Shaping a minibinder to a rubrerythrin helical surface

The binder covers a helical surface of a rubrerythrin diiron-binding domain-containing protein from Desulfobacterales. Aromatic and aliphatic side chains lie there among acidic and basic ones. The binder has 66 residues, and its first and third helices face this surface. All structures and binding effects described here come from computation, and none from experiment.

Target sequence: MFDLINSIKSIESVLDVAIWLEKKGREFYEKAVTSFQDDDLKSILLFLIDQEQKHEALYKELSSKITGTPAVQDALFGEYGMFIQLLVSEISESLKIEHALTRDQLIQTAIRFEKDTLLYFHEIKKLFHGDDSTVIQTICDEERNHIRLLMDARNAI

Starting binder: MASRRSKRREARFRRRFRQALRAIRNGDDDVAELLEELARYADGELGPRHQRLLEILLEAYEILRQ

In silico complex, binder last:
């Protein structure tokens, strides 16, 4: 991940980060689902795993369409790159889990992750147009729904 | 010399930016206070680059409070 953070200066590397985030979220949920036997939480985690897999595939498809990228990236990514570096650093820190999580800790970690990825996807959407922007907007809408789902689960205690 | 002072300002801005982002995610009561402090720091100590970062953070606040 550190190499991606330092090289966030092109559309291609921006999508590589998006793909990495979806993969890390899926891996986090896959590990969590093996640790809990609560039927409601397990069902939520399985749904989120499926969603993250679909989003990862969508970003990979988007990435496969990027060829001959224009060289306008450095001026575009100055301040933008700094924001992305700060955001990705925050996400990476929140995913450092060195011990078993309680149900509440898992849900809270998931909410933080989903919020941060929503912010990242919202910002990178600004770099795309037409159908490609619409794909990313759909992913943003689904990430917002993930946040609502997780907040509902937290409140059900 | 200028680089050393600039690095300290940059580190402080990054710390305060993370603090504000965490407060926004958590819905903490002090979000407005943290954003005002960050804005004063950016205007008085830093340039337009960090002012743009503040604008992005304010948009993030709007996105997440929905």
């Amino acid at each position: 991940m550190f190499d991606l953070i330092n090289s966030i200066k092109s559309i291609e590397s921006v999508l590589d980060v998006a793909i990495w985030l979806e993969k890390k979220g899926r891996e986090f949920y896959e590990k969590a689902v093996t640790s809990f036997q609560d039927d409601d939480l397990k069902s939520i985690l399985l749904f989120l795993i499926d969603q993250e897999q679909k989003h990862e595939a969508l970003y990979k498809e988007l990435s496969s369409k990027i060829t001959g990228t224009p060289a306008v990236q450095d001026a575009l990514f100055g301040e933008y790159g700094m924001f992305i570096q700060l955001l990705v650093s925050e996400i990476s820190e929140s995913l450092k889990i060195e011990h078993a999580l309680t149900r509440d800790q898992l849900i809270q970690t998931a909410i933080r992750f989903e919020k941060d990825t929503l912010l990242y996807f919202h910002e990178i959407k600004k770099l795309f147009h037409g159908d490609d922007s619409t794909v990313i907007q759909t992913i943003c809408d689904e990430e917002r729904n993930h946040i609502r789902l997780l907040m509902d689960a937290r409140n059900a205690i | 010399m200028a680089s050393r002072r600039s690095k300290r300002r940059e580190a402080r801005f990054r710390r305060r930016f993370r603090q504000a982002l965490r407060a926004i995610r958590n819905g903490d009561d002090d979000v407005a206070e943290l954003l005002e402090e960050l804005a004063r720091y950016a205007d008085g100590e830093l340039g337009p680059r960090h002012q743009r970062l503040l604008e992005i953070l304010l948009e993030a606040y709007e996105i997440l409070r929905q």

Each mutant is compared with the baseline, the best design up to that point. Replacements are always in the binder, and their contact partners are in the target.

We begin with R18E and E59K together. R18, in helix 1, rests against target L86. E59, in helix 3, hydrogen-bonds to H122 and forms a salt bridge with K126, close to the like-charged E123. One would expect this mutant to bind more weakly than the baseline. It yields no reliable model of the complex. Lysine may be repelled by K126, but either charge reversal could be responsible.

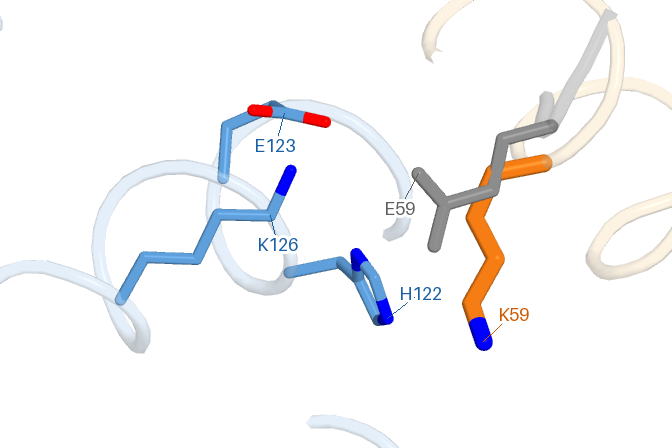
E59K beside target H122, E123 and K126, with the old side chain gray, the new one orange and target residues blue. Throughout, dashed lines are the polar contacts of just the one model drawn; the text follows the consensus of the predictions, so the two can differ.

Next is I56L, in helix 3, where isoleucine touches target F83. Once it is made, the predicted interaction is strengthened. Leucine reaches Y80 as well as F83, and binder Q66 gains a hydrogen bond to R144. Branching farther from the backbone probably suits this aromatic pair. I56L enters the baseline.

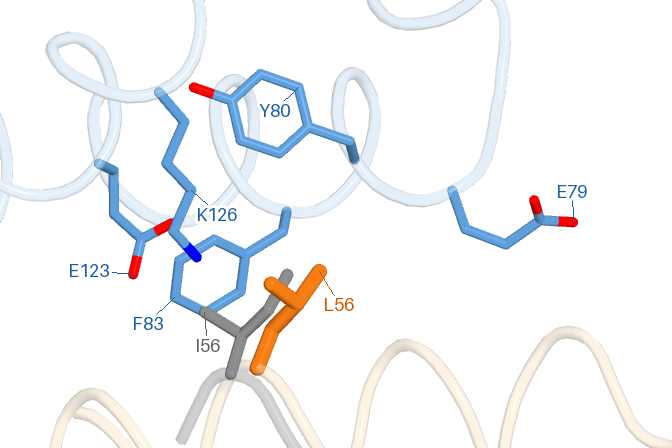
I56L with target E79, Y80, F83, E123 and K126.

R52A shortens a helix 3 arginine that only grazes target E79. The computed verdict on binding is a gain. Alanine sits against E79, so a small, helix-favoring residue may serve better than a long, flexible one making little use of its charge. R52A is carried forward.

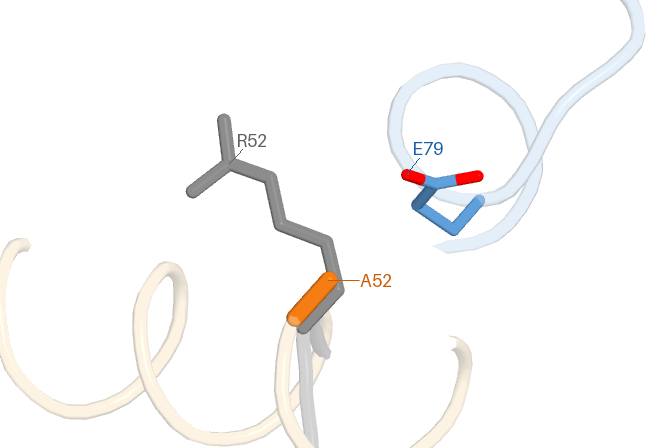
R52A with target E79.

L53Y replaces the neighboring leucine, which lies against target E79, M82 and F83. The predicted effect is much weaker binding. Tyrosine keeps E79 and M82 but loses F83, while binder A52 loses E79 and L56 loses Y80. The ring probably disturbs how this stretch of helix sits.

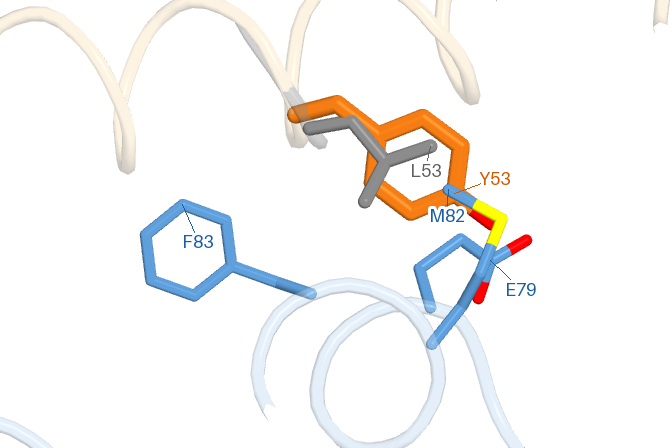
L53Y with target E79, M82 and F83.

R25K alters a helix 1 arginine that touches target E90, hydrogen-bonds to S94 and forms a salt bridge with D116. We would expect this variant to bind less tightly. Lysine keeps the bridge and adds a backbone hydrogen bond with K115, but gives up E90 and S94, and binder A52 and L53 lose E79. Charge alone seems unable to replace arginine's broad, hydrogen-bonding tip.

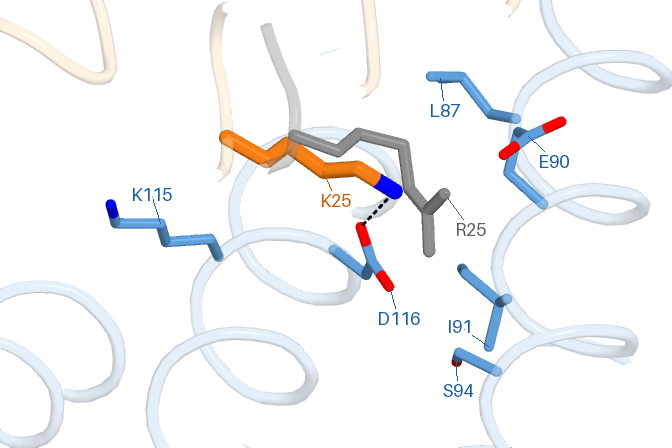
R25K with target E90, S94, K115 and D116 among the surrounding residues.

Now take L53I with A60V. L53 meets target E79, M82 and F83, and A60, farther along helix 3, meets L119. With both made, the predicted interaction is severely undermined. No dependable bound arrangement emerges. Both new residues branch at the beta carbon, which helices tolerate less well, but this pair cannot separate their effects.

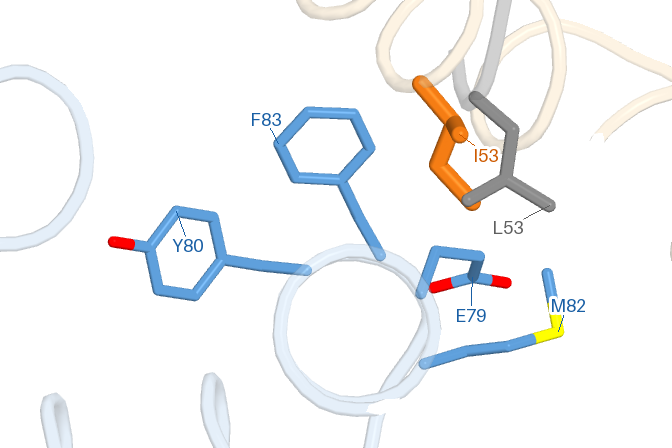
L53I with target E79, Y80, M82 and F83.

R25Y returns to the arginine that engages target E90, S94 and D116. The prediction for binding is a large loss. The binder cannot be placed with confidence. Tyrosine lacks both the charge and the flexible reach of arginine, which fits the milder predicted loss with lysine.

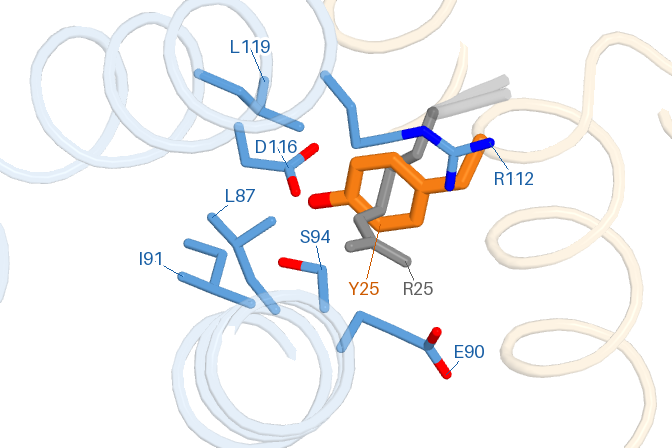
R25Y with target E90, S94 and D116 among the surrounding residues.

R22N and I63Y come together. R22, in helix 1, forms a salt bridge with target E90. I63, in helix 3, touches L118 and H122, and its backbone hydrogen-bonds to R144. Binding is expected to get much stronger. Asparagine lies against E90 and hydrogen-bonds to it, while tyrosine keeps isoleucine's partners. Binder R18 now reaches E90 and L21 reaches L86, although L64 loses K115. A shorter residue may let helix 1 settle closer, and a ring may cover L118 and H122 better, but neither can be credited alone. Both join the baseline.

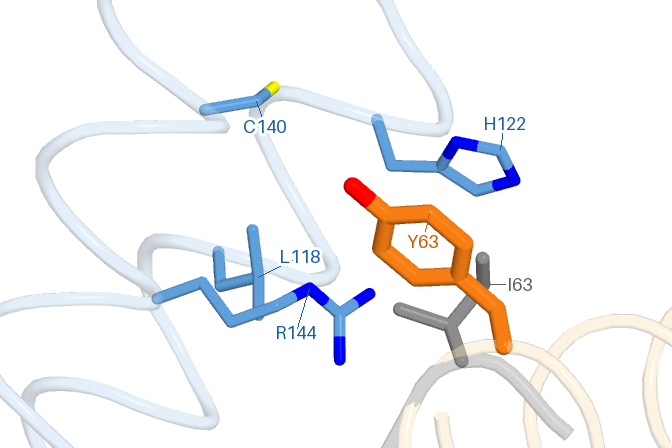
I63Y with target L118, H122, C140 and R144.

The following mutant combines N22R with E62P. N22 hydrogen-bonds to target E90, and E62, in helix 3, has no lasting target contact. This mutant is predicted to bind far more weakly than the baseline. The modelled complex is unreliable. Proline lacks the backbone hydrogen a helix needs, making it a plausible cause, though the arginine may contribute.

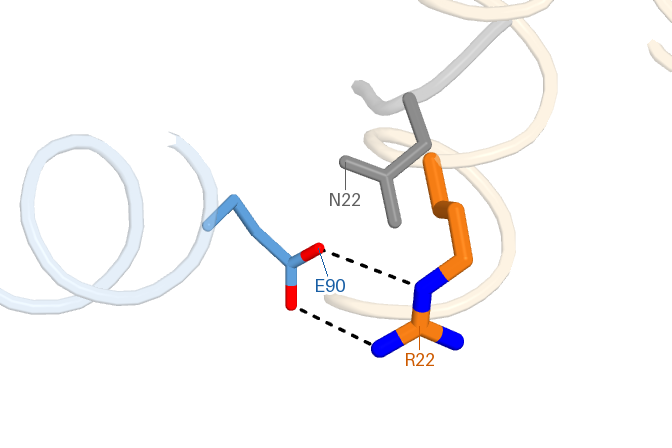
N22R with target E90.

N26D puts a charge on a helix 1 position that just brushes target R112. Once it is made, the modelled interaction is greatly weakened. Yet aspartate forms a salt bridge with R112. The contacts do not explain this loss, and they show that a new ion pair need not help.

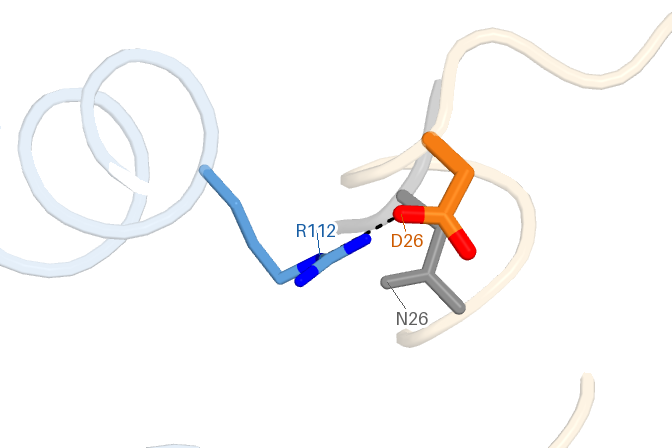
N26D with target R112.

R16L changes a helix 1 residue with no consistent target partner. The predicted result is essentially no change in binding. Leucine finds no partner either, which probably explains the indifference. The baseline keeps R16.

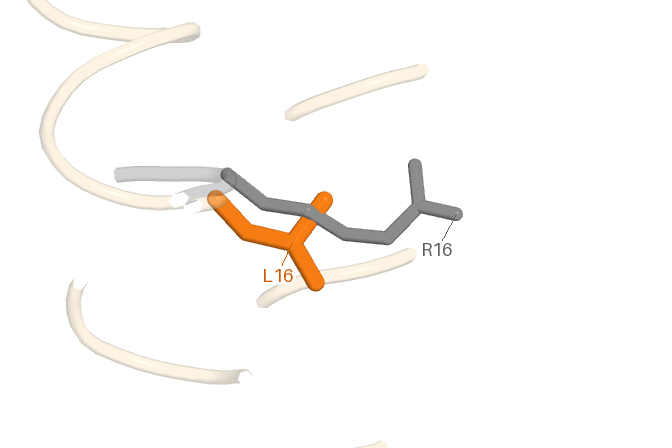
R16L, with no target residue near enough to draw.

L53I now appears alone, in a baseline where L53 touches only target E79. The expected effect is that binding gets much weaker. Isoleucine instead meets M82, F83 and L86. Binder R49 gains M82 and L57 gains F83, while L21 shifts from L86 to E90 and N22 no longer lies against E90. As with tyrosine, a different shape here seems to reseat the binder, and added hydrophobic contact does not compensate.

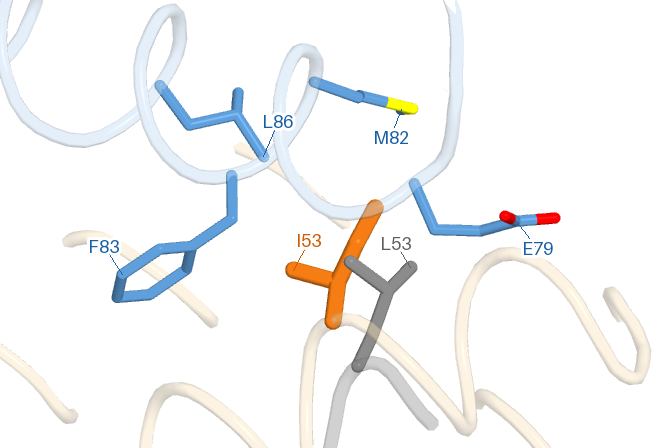
L53I with target E79, M82, F83 and L86.

L64W enlarges a helix 3 leucine that rests on target L119. This variant is expected to bind much more weakly. Tryptophan touches K115 instead, binder A60 loses L119, and Y63 loses its backbone hydrogen bond to R144. The bulky ring probably displaces the end of the helix.

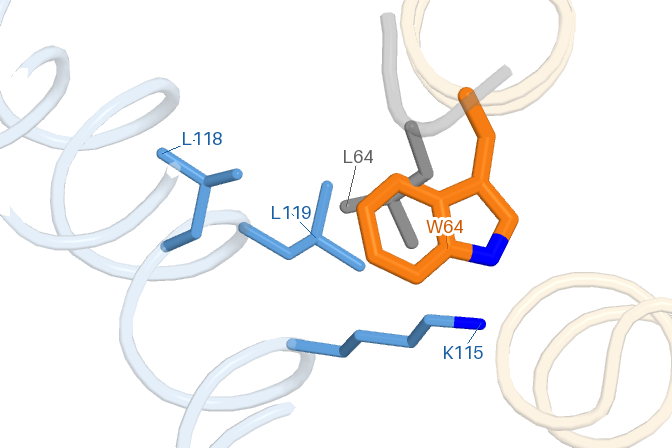
L64W with target K115, L118 and L119.

N22Y replaces the asparagine that hydrogen-bonds to target E90. With it, the computed interaction is badly undermined. Tyrosine leaves E90 and only skims R112. Among other shifts, binder L21 moves from L86 to E90 and L53 loses E79. Losing the hydrogen bond and accommodating a ring may both be costly.

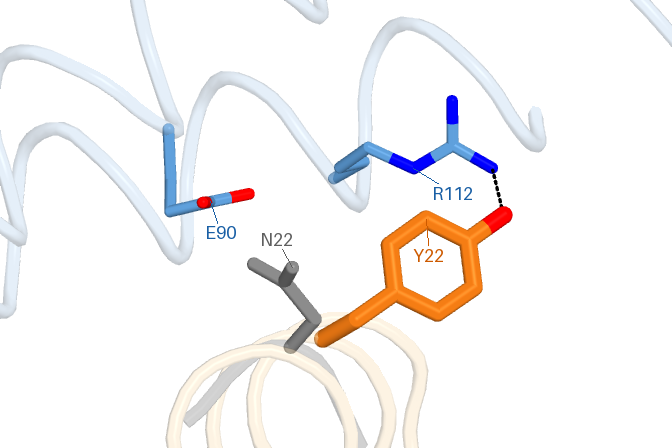
N22Y with target E90 and R112.

R49Y changes a helix 3 arginine lying against target E79. The modelled outcome for binding is a loss. Tyrosine still touches E79, as binder L56 now does, and R14 gains M82. These contacts offer no clear reason, though removing a positive charge beside a glutamate may matter.

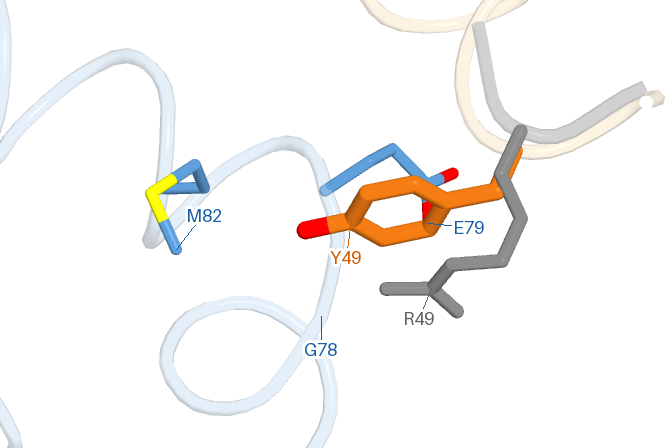
R49Y with target G78, E79 and M82.

R5E reverses a charge early in helix 1, where arginine makes no regular target contact. Binding is predicted to be neither stronger nor weaker. Glutamate also stays clear of the target, so the charge here probably matters little. It is not adopted.

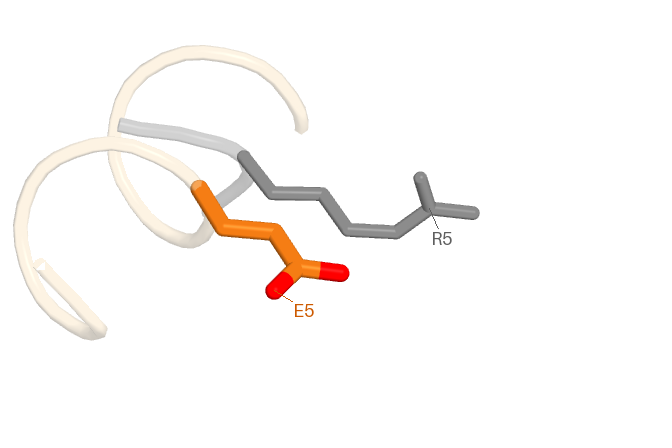
R5E, with no target residue close enough to show.

E36D shortens a helix 2 glutamate that has no stable target contact. We would expect about equally tight binding. Aspartate keeps the charge and likewise stays off the interface, presumably leaving it undisturbed. The baseline retains E36.

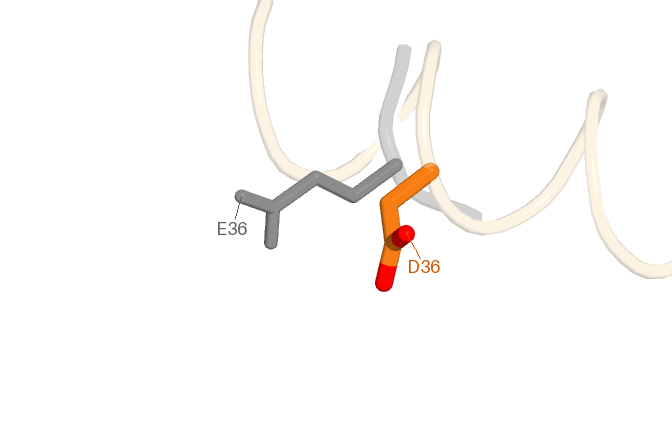
E36D, with no target residue within drawing range.

Consider N22R together with N26D. N22 hydrogen-bonds to target E90, and N26 lightly touches R112. Once both are made, the predicted interaction is sharply weakened. R22 forms a salt bridge with E90, as binder R25 now does, and D26 forms one with R112. Meanwhile binder L21 moves from L86 to E90 and L53 loses E79. Since N26D alone also causes a large predicted loss, we cannot assign the blame to arginine.

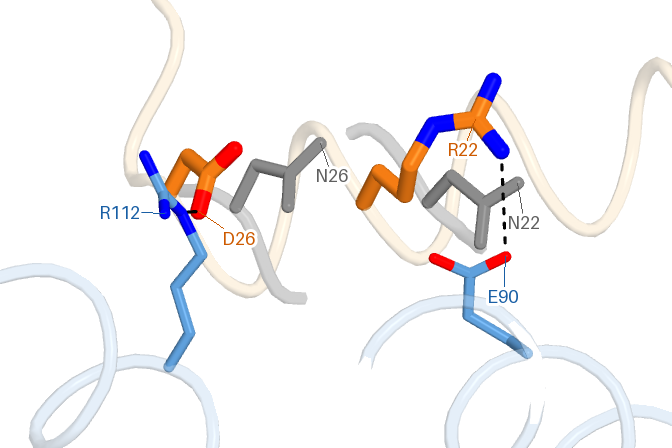
N22R and N26D with target E90 and R112.

The best design overall carries R22N, R52A, I56L and I63Y. It is predicted to bind far better than the starting binder, and its interface is modelled with confidence.

Final binder: MASRRSKRREARFRRRFRQALNAIRNGDDDVAELLEELARYADGELGPRHQALLELLLEAYEYLRQ

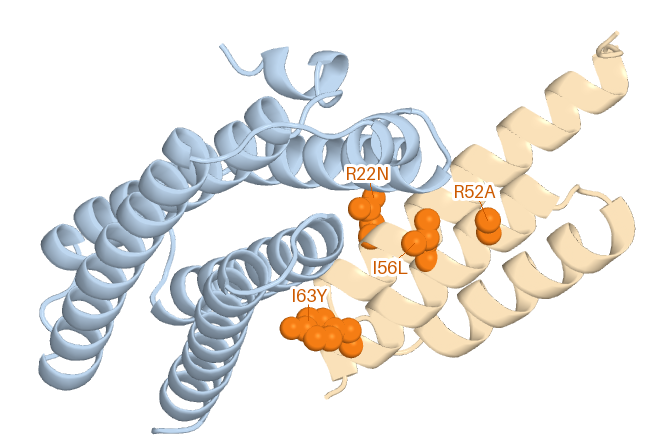
The final complex, with the target pale blue, the binder pale orange and side chains that differ from the start as orange spheres.

What does this target want? The predictions favor hydrophobic side chains of well-matched shape. Binder F17 and L21 cover target F83, L86 and L87, although neither position is varied. Leucine is preferred at binder 56, against Y80 and F83, and at 64, where it joins A60 on L119. Beside target E79, the favored binder residues are arginine at 49, small alanine at 52 and leucine at 53.

Among polar contacts, the predictions favor arginine at binder 25, spanning target E90, S94 and D116, and neutral asparagine at 26. Asparagine at 22, facing E90, and tyrosine at 63, over L118 and H122, are supported as a pair. Binder R18 beside L86 and E90, and E59 beside H122 and K126, are best kept, though they are tested only together.

The predictions argue against aromatic rings at binder 22, 25, 49, 53 and 64, isoleucine at 53, aspartate at 26 and, less certainly, proline within helix 3. The replacements tried away from the interface, at 5, 16 and 36, make little predicted difference. Extra contacts and salt bridges are no guarantee of stronger predicted binding, so judge each replacement by how the whole interface responds.